# Side-chain replacements in an antibody Fv against PqqD

The target was the pyrroloquinoline quinone biosynthesis peptide chaperone PqqD from Actinomycetes.

Target sequence: MTRPVLRRGVRLTYDRTRKTHVLLFPEGVLVPNPTAAAVLDLCDGASTVDDIAASLRKRYTGVQVGEVRDVLKRLTERRVVEWT

Starting Fv, numbered sequentially along each chain: VH: QITLKESGPTLVKPTQTLTLTCTVSGFSLKDSSINWIRQPPGKALEWLGVIWDSGKTYYNAAFMSRLTITKDNSKNQVVLTMNNMDPVDTATYYCARQDMLLQLKAFDYWGQGTLVTVSS VL: DIQMTQSPSSLSASVGDRVTITCKASQDISDDLAWYQQKPGKAPKLLIYDASSRETGVPDRFSGSGYGTDFTFTISSLQPEDIATYFCQQSNSYPWTFGQGTKLEIK

Predicted complex (target, then binder):
Amino acid sequence: MTRPVLRRGVRLTYDRTRKTHVLLFPEGVLVPNPTAAAVLDLCDGASTVDDIAASLRKRYTGVQVGEVRDVLKRLTERRVVEWT
Amino acid sequence: QITLKESGPTLVKPTQTLTLTCTVSGFSLKDSSINWIRQPPGKALEWLGVIWDSGKTYYNAAFMSRLTITKDNSKNQVVLTMNNMDPVDTATYYCARQDMLLQLKAFDYWGQGTLVTVSS
Amino acid sequence: DIQMTQSPSSLSASVGDRVTITCKASQDISDDLAWYQQKPGKAPKLLIYDASSRETGVPDRFSGSGYGTDFTFTISSLQPEDIATYFCQQSNSYPWTFGQGTKLEIK
Repeated sequence: MTRPVLRRGVRLTYDRTRKTHVLLFPEGVLVPNPTAAAVLDLCDGASTVDDIAASLRKRYTGVQVGEVRDVLKRLTERRVVEWT
Repeated sequence: QITLKESGPTLVKPTQTLTLTCTVSGFSLKDSSINWIRQPPGKALEWLGVIWDSGKTYYNAAFMSRLTITKDNSKNQVVLTMNNMDPVDTATYYCARQDMLLQLKAFDYWGQGTLVTVSS
Repeated sequence: DIQMTQSPSSLSASVGDRVTITCKASQDISDDLAWYQQKPGKAPKLLIYDASSRETGVPDRFSGSGYGTDFTFTISSLQPEDIATYFCQQSNSYPWTFGQGTKLEIK
């Protein structure tokens, strides 16, 4: 399983009141930092970690696959991300 | 698996300097702040201070003159140094994580704690 | 410093009971309030953050509410494994401060 996707019932959306992206899930709301939001936006269930890193390199300098993998591991541990 | 573990001496004499190391695994110190909290026997938890993912530190003013928190990201270690220990500083010392990726204003993972006794 | 005052300091209840613990802040902390469970000999475990958001994996019998200075933590149906001390904690401003705790026992 190599393709990350948001866990069922979790959504990333723009909150106009907070003027930022938020993660909505049945038990609560969290505000991802810009790094987490950028990675989560690319978690479509069809992209590998390498694909996500390549996409991020189009907009940011110095993106390393290992760092993207580490972010995804933390998001998985928090039950925000699951893998297909 | 995310873990934090406190290590260092369990017995310290009055006036000595306490040094505790928090060793972390399963996450990067680049994505989390590490806080030090202590619990005197039978009493409430006391927040001592924090080192942010950026390396910036904040200290409880009650301990500020005696307290230093540093980190080494490559070693996955955060170090607490507390000078001029006194018997009232006897407590279980915890390190705890605040997840900065999700901007959590709470401590989602704690070490098991280490009891430090200060006596002659 | 913001002082956090919990009530009651201890309570005893039966399995299946609804349990309510309150926490009062000495000044407005918005919703910057967390609740922890600490079992004997163990480190605290996060249950509730931002006053009412439940940490992932925490059973839905645990809930929180409140805003400003008055906060409530509820266990809707007490279970035997819920024997613990419960703490509130404010994260509105440094130093972050904790309530003195509520010891919960099962009859």

All structures and effects on binding described here were computed predictions, not measurements.

## Heavy-chain Leu102→Gly

The mutant with Leu102→Gly in CDR-H3 was predicted to bind far worse than the starting design. The leucine had packed against the target's Leu30, Pro32, Leu75 and Arg78, and with glycine the model found no reliable binding pose. Glycine removes the hydrophobic side chain and loosens the backbone, so the loop probably lost both an anchor and some of its shape.

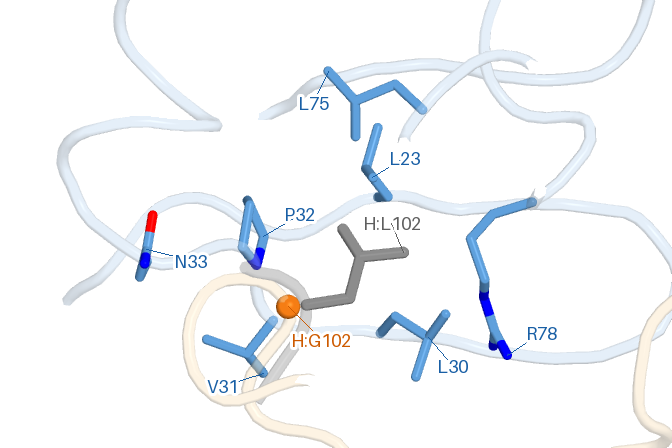
Heavy-chain Leu102→Gly is laid onto the earlier pose near target Leu30, Pro32, Leu75 and Arg78, with the old side chain gray, the new residue orange and the target's residues blue. Each close-up shows one of several predicted models, with close polar atoms joined by dashes; the text goes by what most predictions agree on, which may be fewer bonds.

## Heavy-chain Ser28→Trp

Ser28→Trp in CDR-H1 made the antibody less likely to bind, by the model. The serine had only grazed target Arg74, and the mutant could not be placed with confidence. Tryptophan can stack against arginine, but its bulk may have been hard to accommodate here.

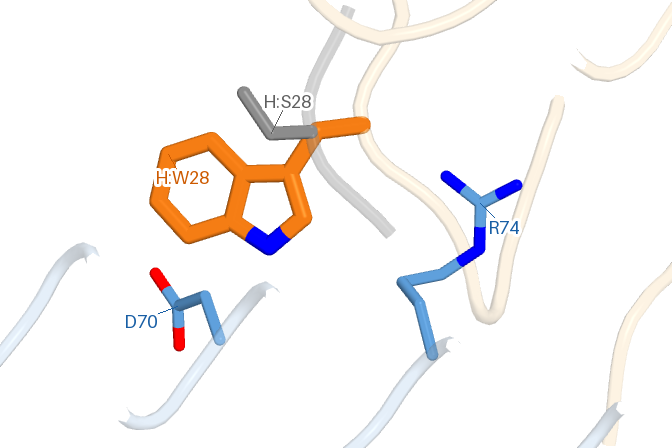
Heavy-chain Ser28→Trp is shown with target Asp70 and Arg74.

## Light-chain Ser53→Val

With Ser53→Val in CDR-L2, the design was predicted to bind worse. Serine had made faint contact with target Glu27, Gly28 and Val29, whereas valine left the pose uncertain. A branched side chain with no hydroxyl may fit poorly so close to the target's backbone.

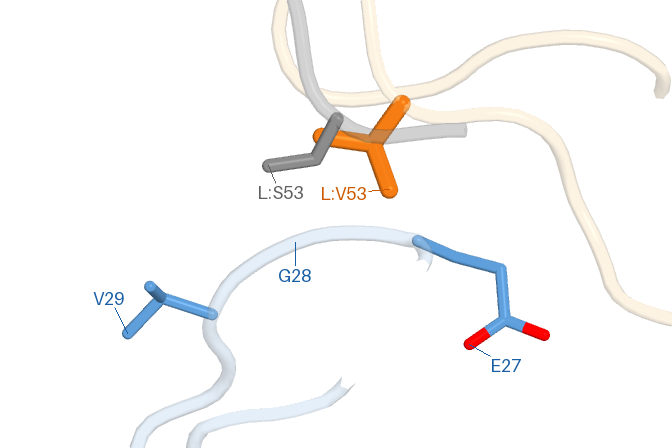
Light-chain Ser53→Val appears beside target Glu27, Gly28 and Val29.

## Light-chain Ser30→Asp

The CDR-L1 replacement Ser30→Asp left predicted binding about the same. Neither residue made consistent contact with the target, so the added negative charge had no evident partner.

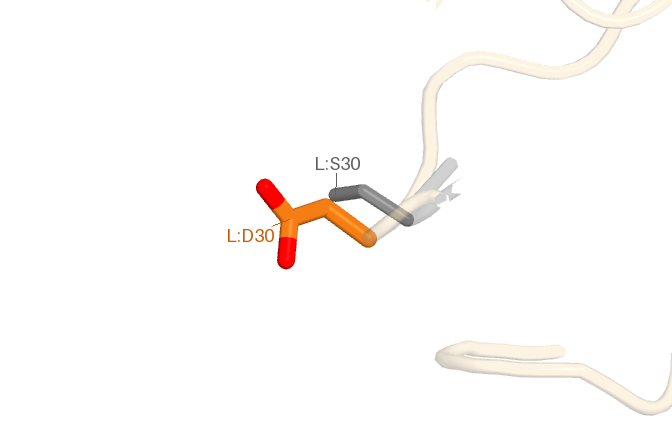
Light-chain Ser30→Asp is shown with no target residue close enough to draw.

## Light-chain Glu55→Asp

The Glu55→Asp mutant in CDR-L2 was about as likely to bind as the starting design, by the model. Although shorter, aspartate kept the salt bridge to target Arg78, suggesting that the charge mattered more than its reach. Light-chain Tyr49 also gained a hydrogen bond to the backbone of target Val29, without a net benefit. Glutamate was retained.

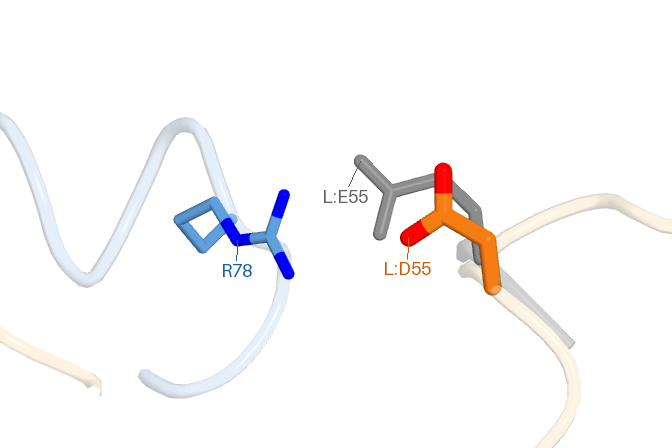
Light-chain Glu55→Asp is drawn with target Arg78.

## Heavy-chain Tyr109→Lys

Predicted binding hardly changed with Tyr109→Lys at the end of CDR-H3. Tyrosine had rested against target Glu77 and hydrogen-bonded to it, while lysine made no lasting contact. The tyrosine's contacts thus appeared dispensable, and placing a positive charge near a glutamate was not enough to create a salt bridge.

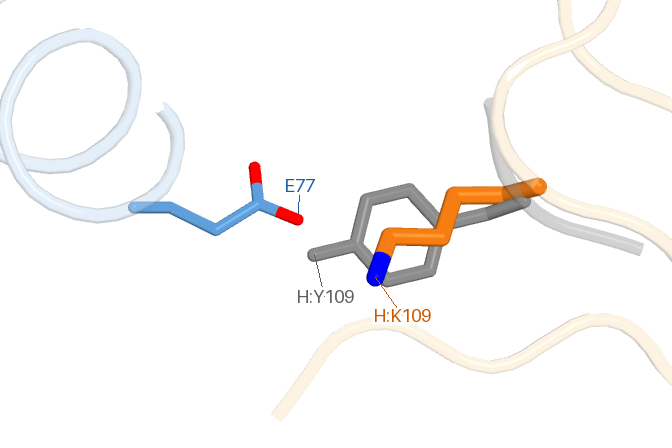
Heavy-chain Tyr109→Lys is shown with target Glu77.

## Heavy-chain Leu104→Asn

Leu104→Asn in CDR-H3 was predicted to bind far worse. The leucine had merely brushed target Leu30 and Arg78, yet the mutant had no dependable pose. Such light contacts did not explain so large a loss. One possibility is that leucine supported the loop's conformation in a way that polar asparagine could not.

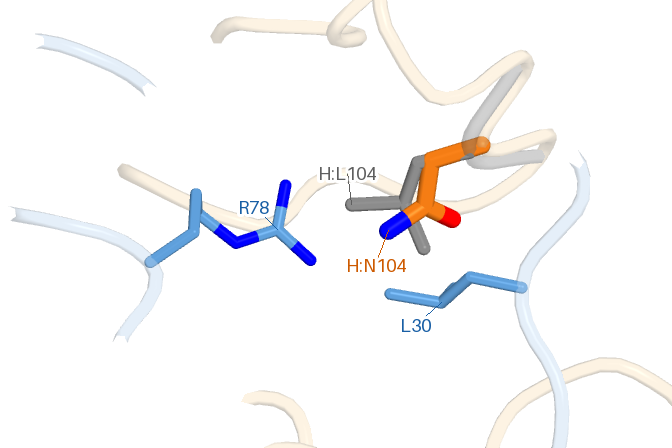
Heavy-chain Leu104→Asn appears with target Leu30 and Arg78.

## Heavy-chain Gln103→His

By the model, the CDR-H3 mutant Gln103→His was less likely to bind. Glutamine had hydrogen-bonded to the backbone of target Val31 and Pro32 and lain against both, as well as Asn33. With histidine, no pose was convincing. Its ring can also form hydrogen bonds, but probably could not reproduce the reach and geometry of the flexible amide side chain.

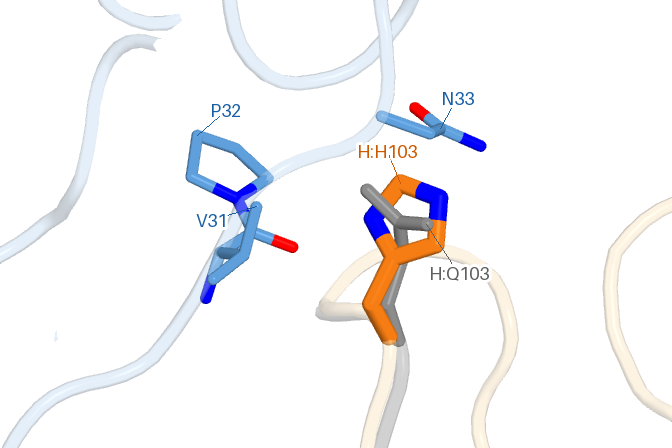
Heavy-chain Gln103→His is shown beside target Val31, Pro32 and Asn33.

## Heavy-chain Tyr58→Asp

The Tyr58→Asp mutant in CDR-H2 was predicted to bind better, and it replaced the starting design as the best design so far. Neither tyrosine nor aspartate touched the target consistently, so the contacts did not account for the gain. An effect on loop shape or a longer-range attraction to the arginine-rich target was possible. Asp58 was carried forward.

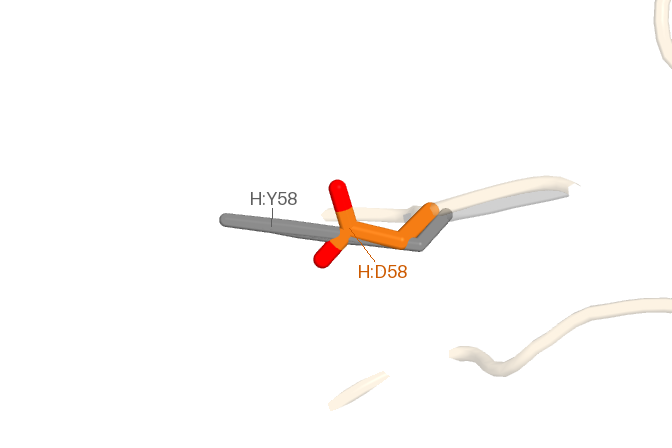
Heavy-chain Tyr58→Asp is shown with no target residue within drawing distance.

## Light-chain Thr56→Asp

Adding Thr56→Asp in CDR-L2 gave about the same predicted binding as the best design so far. Threonine had packed against target Arg79. Aspartate kept that contact and added a salt bridge to the arginine, but it also sat near the negative charge of target Glu27. Attraction and repulsion may have cancelled, and threonine stayed.

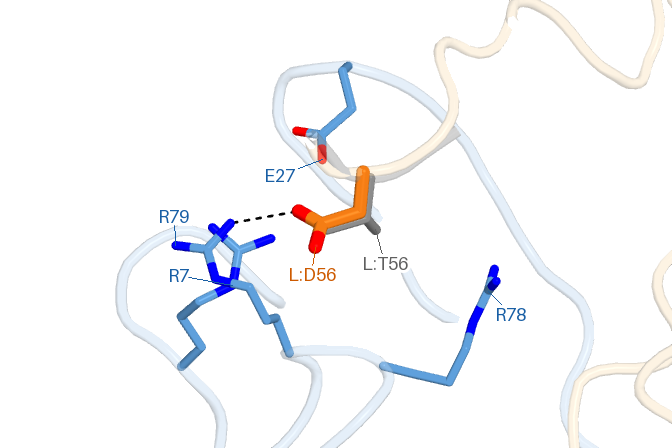
Light-chain Thr56→Asp is drawn among target Arg7, Glu27, Arg78 and Arg79.

## Heavy-chain Arg97→Lys

Arg97→Lys at the base of CDR-H3 left the antibody about equally likely to bind, by the model. The arginine had formed a salt bridge with target Glu77 while lying close to the like charges of target Arg74 and Arg78. Lysine had no persistent target contact, so relief from repulsion may have offset the lost bridge. The replacement was not kept.

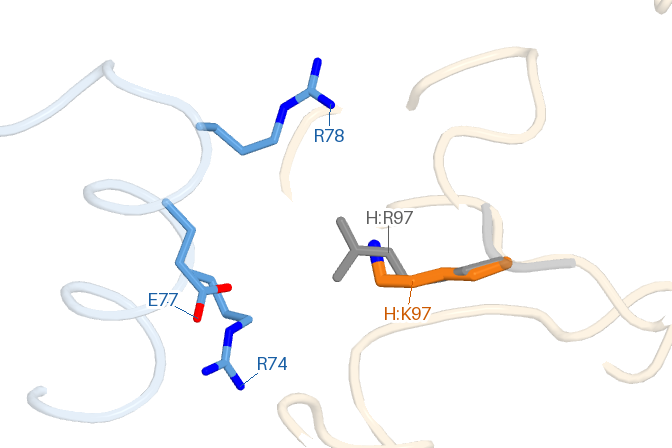
Heavy-chain Arg97→Lys appears with target Arg74, Glu77 and Arg78.

## Heavy-chain Leu101→Gln

With Leu101→Gln in CDR-H3, predicted binding became far worse. Leucine had packed against target Ala36 and Val71, and its backbone had hydrogen-bonded to that of target Asn33. The mutant could not be docked reliably. Glutamine is of broadly similar size, but burying its amide against these nonpolar residues would probably cost hydrogen bonds to water with little in return.

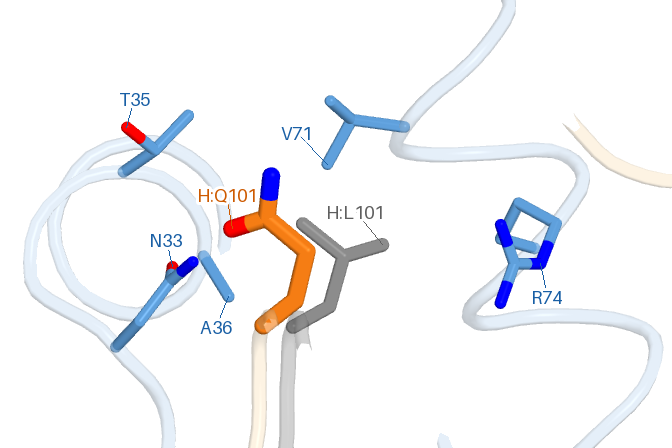
Heavy-chain Leu101→Gln is laid onto the earlier pose near target Asn33, Ala36, Val71 and Arg74.

## Heavy-chain Asp31→Tyr

The CDR-H1 mutant Asp31→Tyr was predicted to bind far better. Aspartate had formed a salt bridge with target Arg74. Tyrosine gave that up, packed against target Val71 and hydrogen-bonded to Arg74 through its own backbone. The same target arginine also gained a hydrogen bond from the backbone of heavy-chain Ser28 and packing from heavy-chain Arg97.

An exposed salt bridge competes with water and is often worth little. Covering a hydrophobic helix residue while engaging the arginine in other ways was plausibly the better arrangement. Tyr31 joined Asp58 in the best design so far.

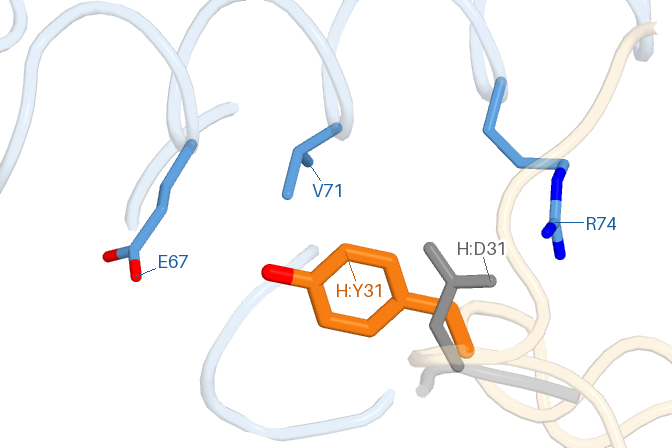
Heavy-chain Asp31→Tyr is shown with target Glu67, Val71 and Arg74.

## Heavy-chain Gln103→Lys

On this new background, Gln103→Lys was less likely to bind, by the model. Lysine lay along target Val31, Pro32 and Asn33, but glutamine's hydrogen bonds to the Val31 and Pro32 backbone gave way to a backbone-to-backbone bond with Val31. Heavy-chain Asp99 gained a salt bridge with target Arg78, which apparently did not make up for losing the amide.

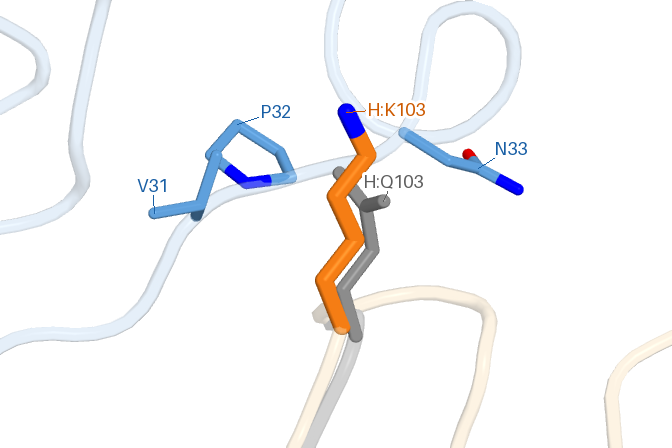
Heavy-chain Gln103→Lys is drawn beside target Val31, Pro32 and Asn33.

## Heavy-chain Gln103→Phe

Gln103→Phe was predicted to bind far worse than the best design so far. The ring packed against target Val31, Pro32 and Asn33 but offered their backbone no hydrogen bond, and heavy-chain Arg97 lost its packing against target Arg74. Together with the histidine and lysine mutants, this suggested that the site needed well-placed hydrogen bonds as well as filled space.

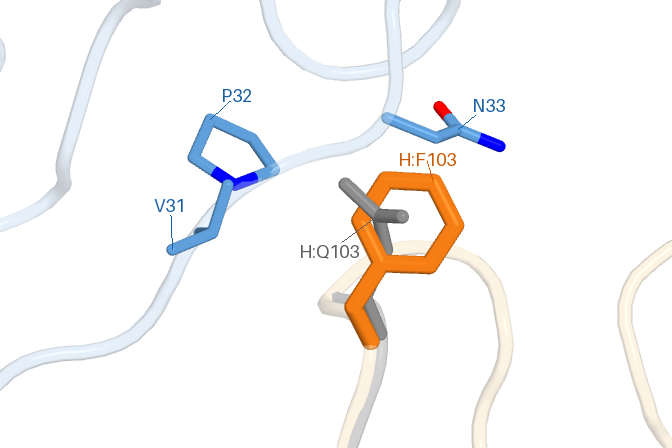
Heavy-chain Gln103→Phe appears with target Val31, Pro32 and Asn33.

## Heavy-chain Leu101→Ile

The model judged the Leu101→Ile mutant far less likely to bind. Isoleucine preserved the backbone hydrogen bond with target Asn33 and the packing against target Val71 and Arg74, but touched target Leu75 in place of Ala36. Heavy-chain Arg97 again lost its packing against Arg74. As both side chains are hydrophobic and equal in size, the likely cause was shape: isoleucine branches closer to the backbone.

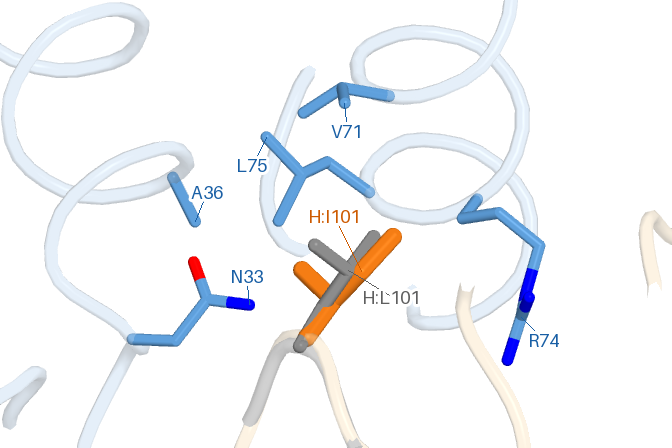
Heavy-chain Leu101→Ile is shown among target Asn33, Ala36, Val71, Arg74 and Leu75.

## Heavy-chain Leu101→Ser

Leu101→Ser gave a mutant predicted to bind far worse. Where leucine had reached target Ala36, Val71 and Arg74, serine yielded no trustworthy pose. It was probably too short and polar to cover that surface. Serine, glutamine and isoleucine together pointed to a need for both leucine's hydrophobicity and its shape.

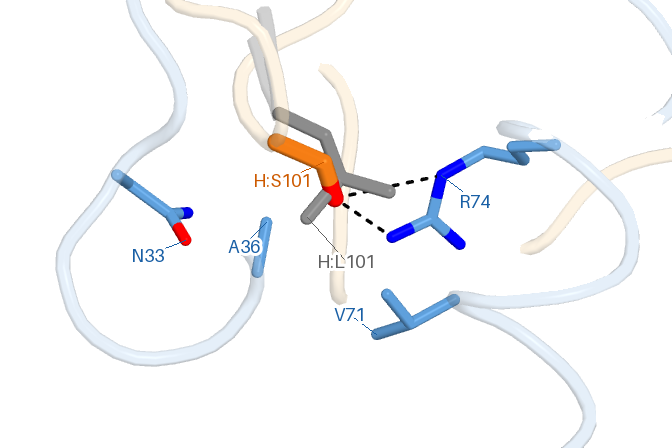
Heavy-chain Leu101→Ser is drawn with target Asn33, Ala36, Val71 and Arg74.

## Heavy-chain Trp52→Asp

Trp52→Asp in CDR-H2 made the antibody more likely to bind, by the model, and was kept. Neither residue had a stable contact with the target, leaving the gain without a direct explanation. Like Tyr58→Asp, it exchanged an aromatic residue in this loop for an acidic one, but the added charge could not be separated from the lost bulk.

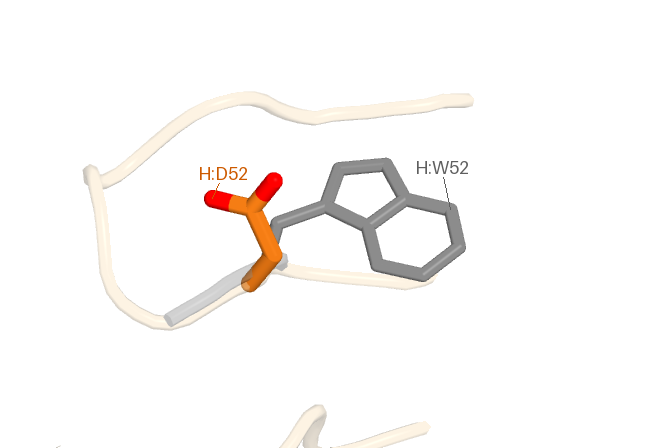
Heavy-chain Trp52→Asp is shown with no target residue near enough to draw.

## Heavy-chain Asp31→Tyr/Trp52→Asp/Tyr58→Asp

The best design overall carried heavy-chain Asp31→Tyr/Trp52→Asp/Tyr58→Asp and an unchanged light chain. It was predicted to bind far better than the starting design, and its interface was modelled with confidence.

Final sequences: VH: QITLKESGPTLVKPTQTLTLTCTVSGFSLKYSSINWIRQPPGKALEWLGVIDDSGKTDYNAAFMSRLTITKDNSKNQVVLTMNNMDPVDTATYYCARQDMLLQLKAFDYWGQGTLVTVSS VL: DIQMTQSPSSLSASVGDRVTITCKASQDISDDLAWYQQKPGKAPKLLIYDASSRETGVPDRFSGSGYGTDFTFTISSLQPEDIATYFCQQSNSYPWTFGQGTKLEIK

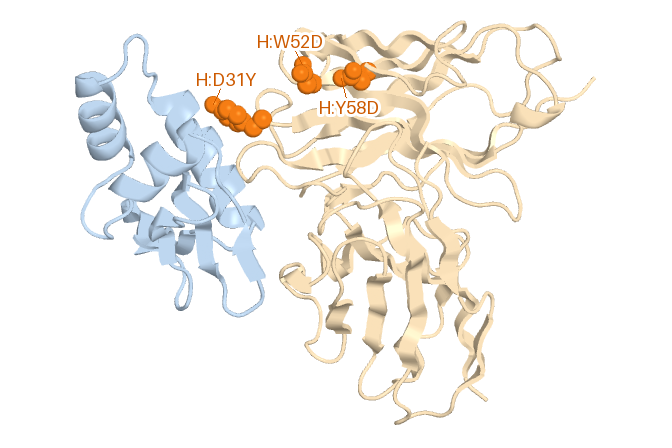
The final complex is shown with the target pale blue, the antibody pale orange and the side chains that differ from the start as orange spheres.

## What the predictions favored against PqqD

The predictions favored an interface carried by CDR-H3. Heavy-chain position 101 called for leucine against target Ala36, Val71 and Arg74, and position 102 for a hydrophobic side chain, here leucine, against target Leu30, Pro32, Leu75 and Arg78. Heavy-chain position 103 did best with glutamine bonding to the backbone of target Val31 and Pro32, and heavy-chain Leu104 mattered despite its sparse contacts. Elsewhere in the heavy chain, the model preferred tyrosine at 31, against target Val71, and aspartate at 52 and 58, for reasons the contacts did not reveal.

Complementary charges surrounded this core in the final model. Heavy-chain Asp99 paired with target Arg74, and heavy-chain Asp108 and light-chain Glu55 with target Arg78, while heavy-chain Lys30 and Arg97 met target Glu67 and Glu77, respectively. Either acidic residue served at light-chain 55, and adding a salt bridge at light-chain 56 or removing one at heavy-chain 97 changed little.

The predictions argued against shrinking, reshaping or adding polarity to the CDR-H3 leucines, and against giving up the heavy-chain Gln103 amide. They also favored keeping the small serines at heavy-chain 28 and light-chain 53 over the bulkier, more hydrophobic residues tried there.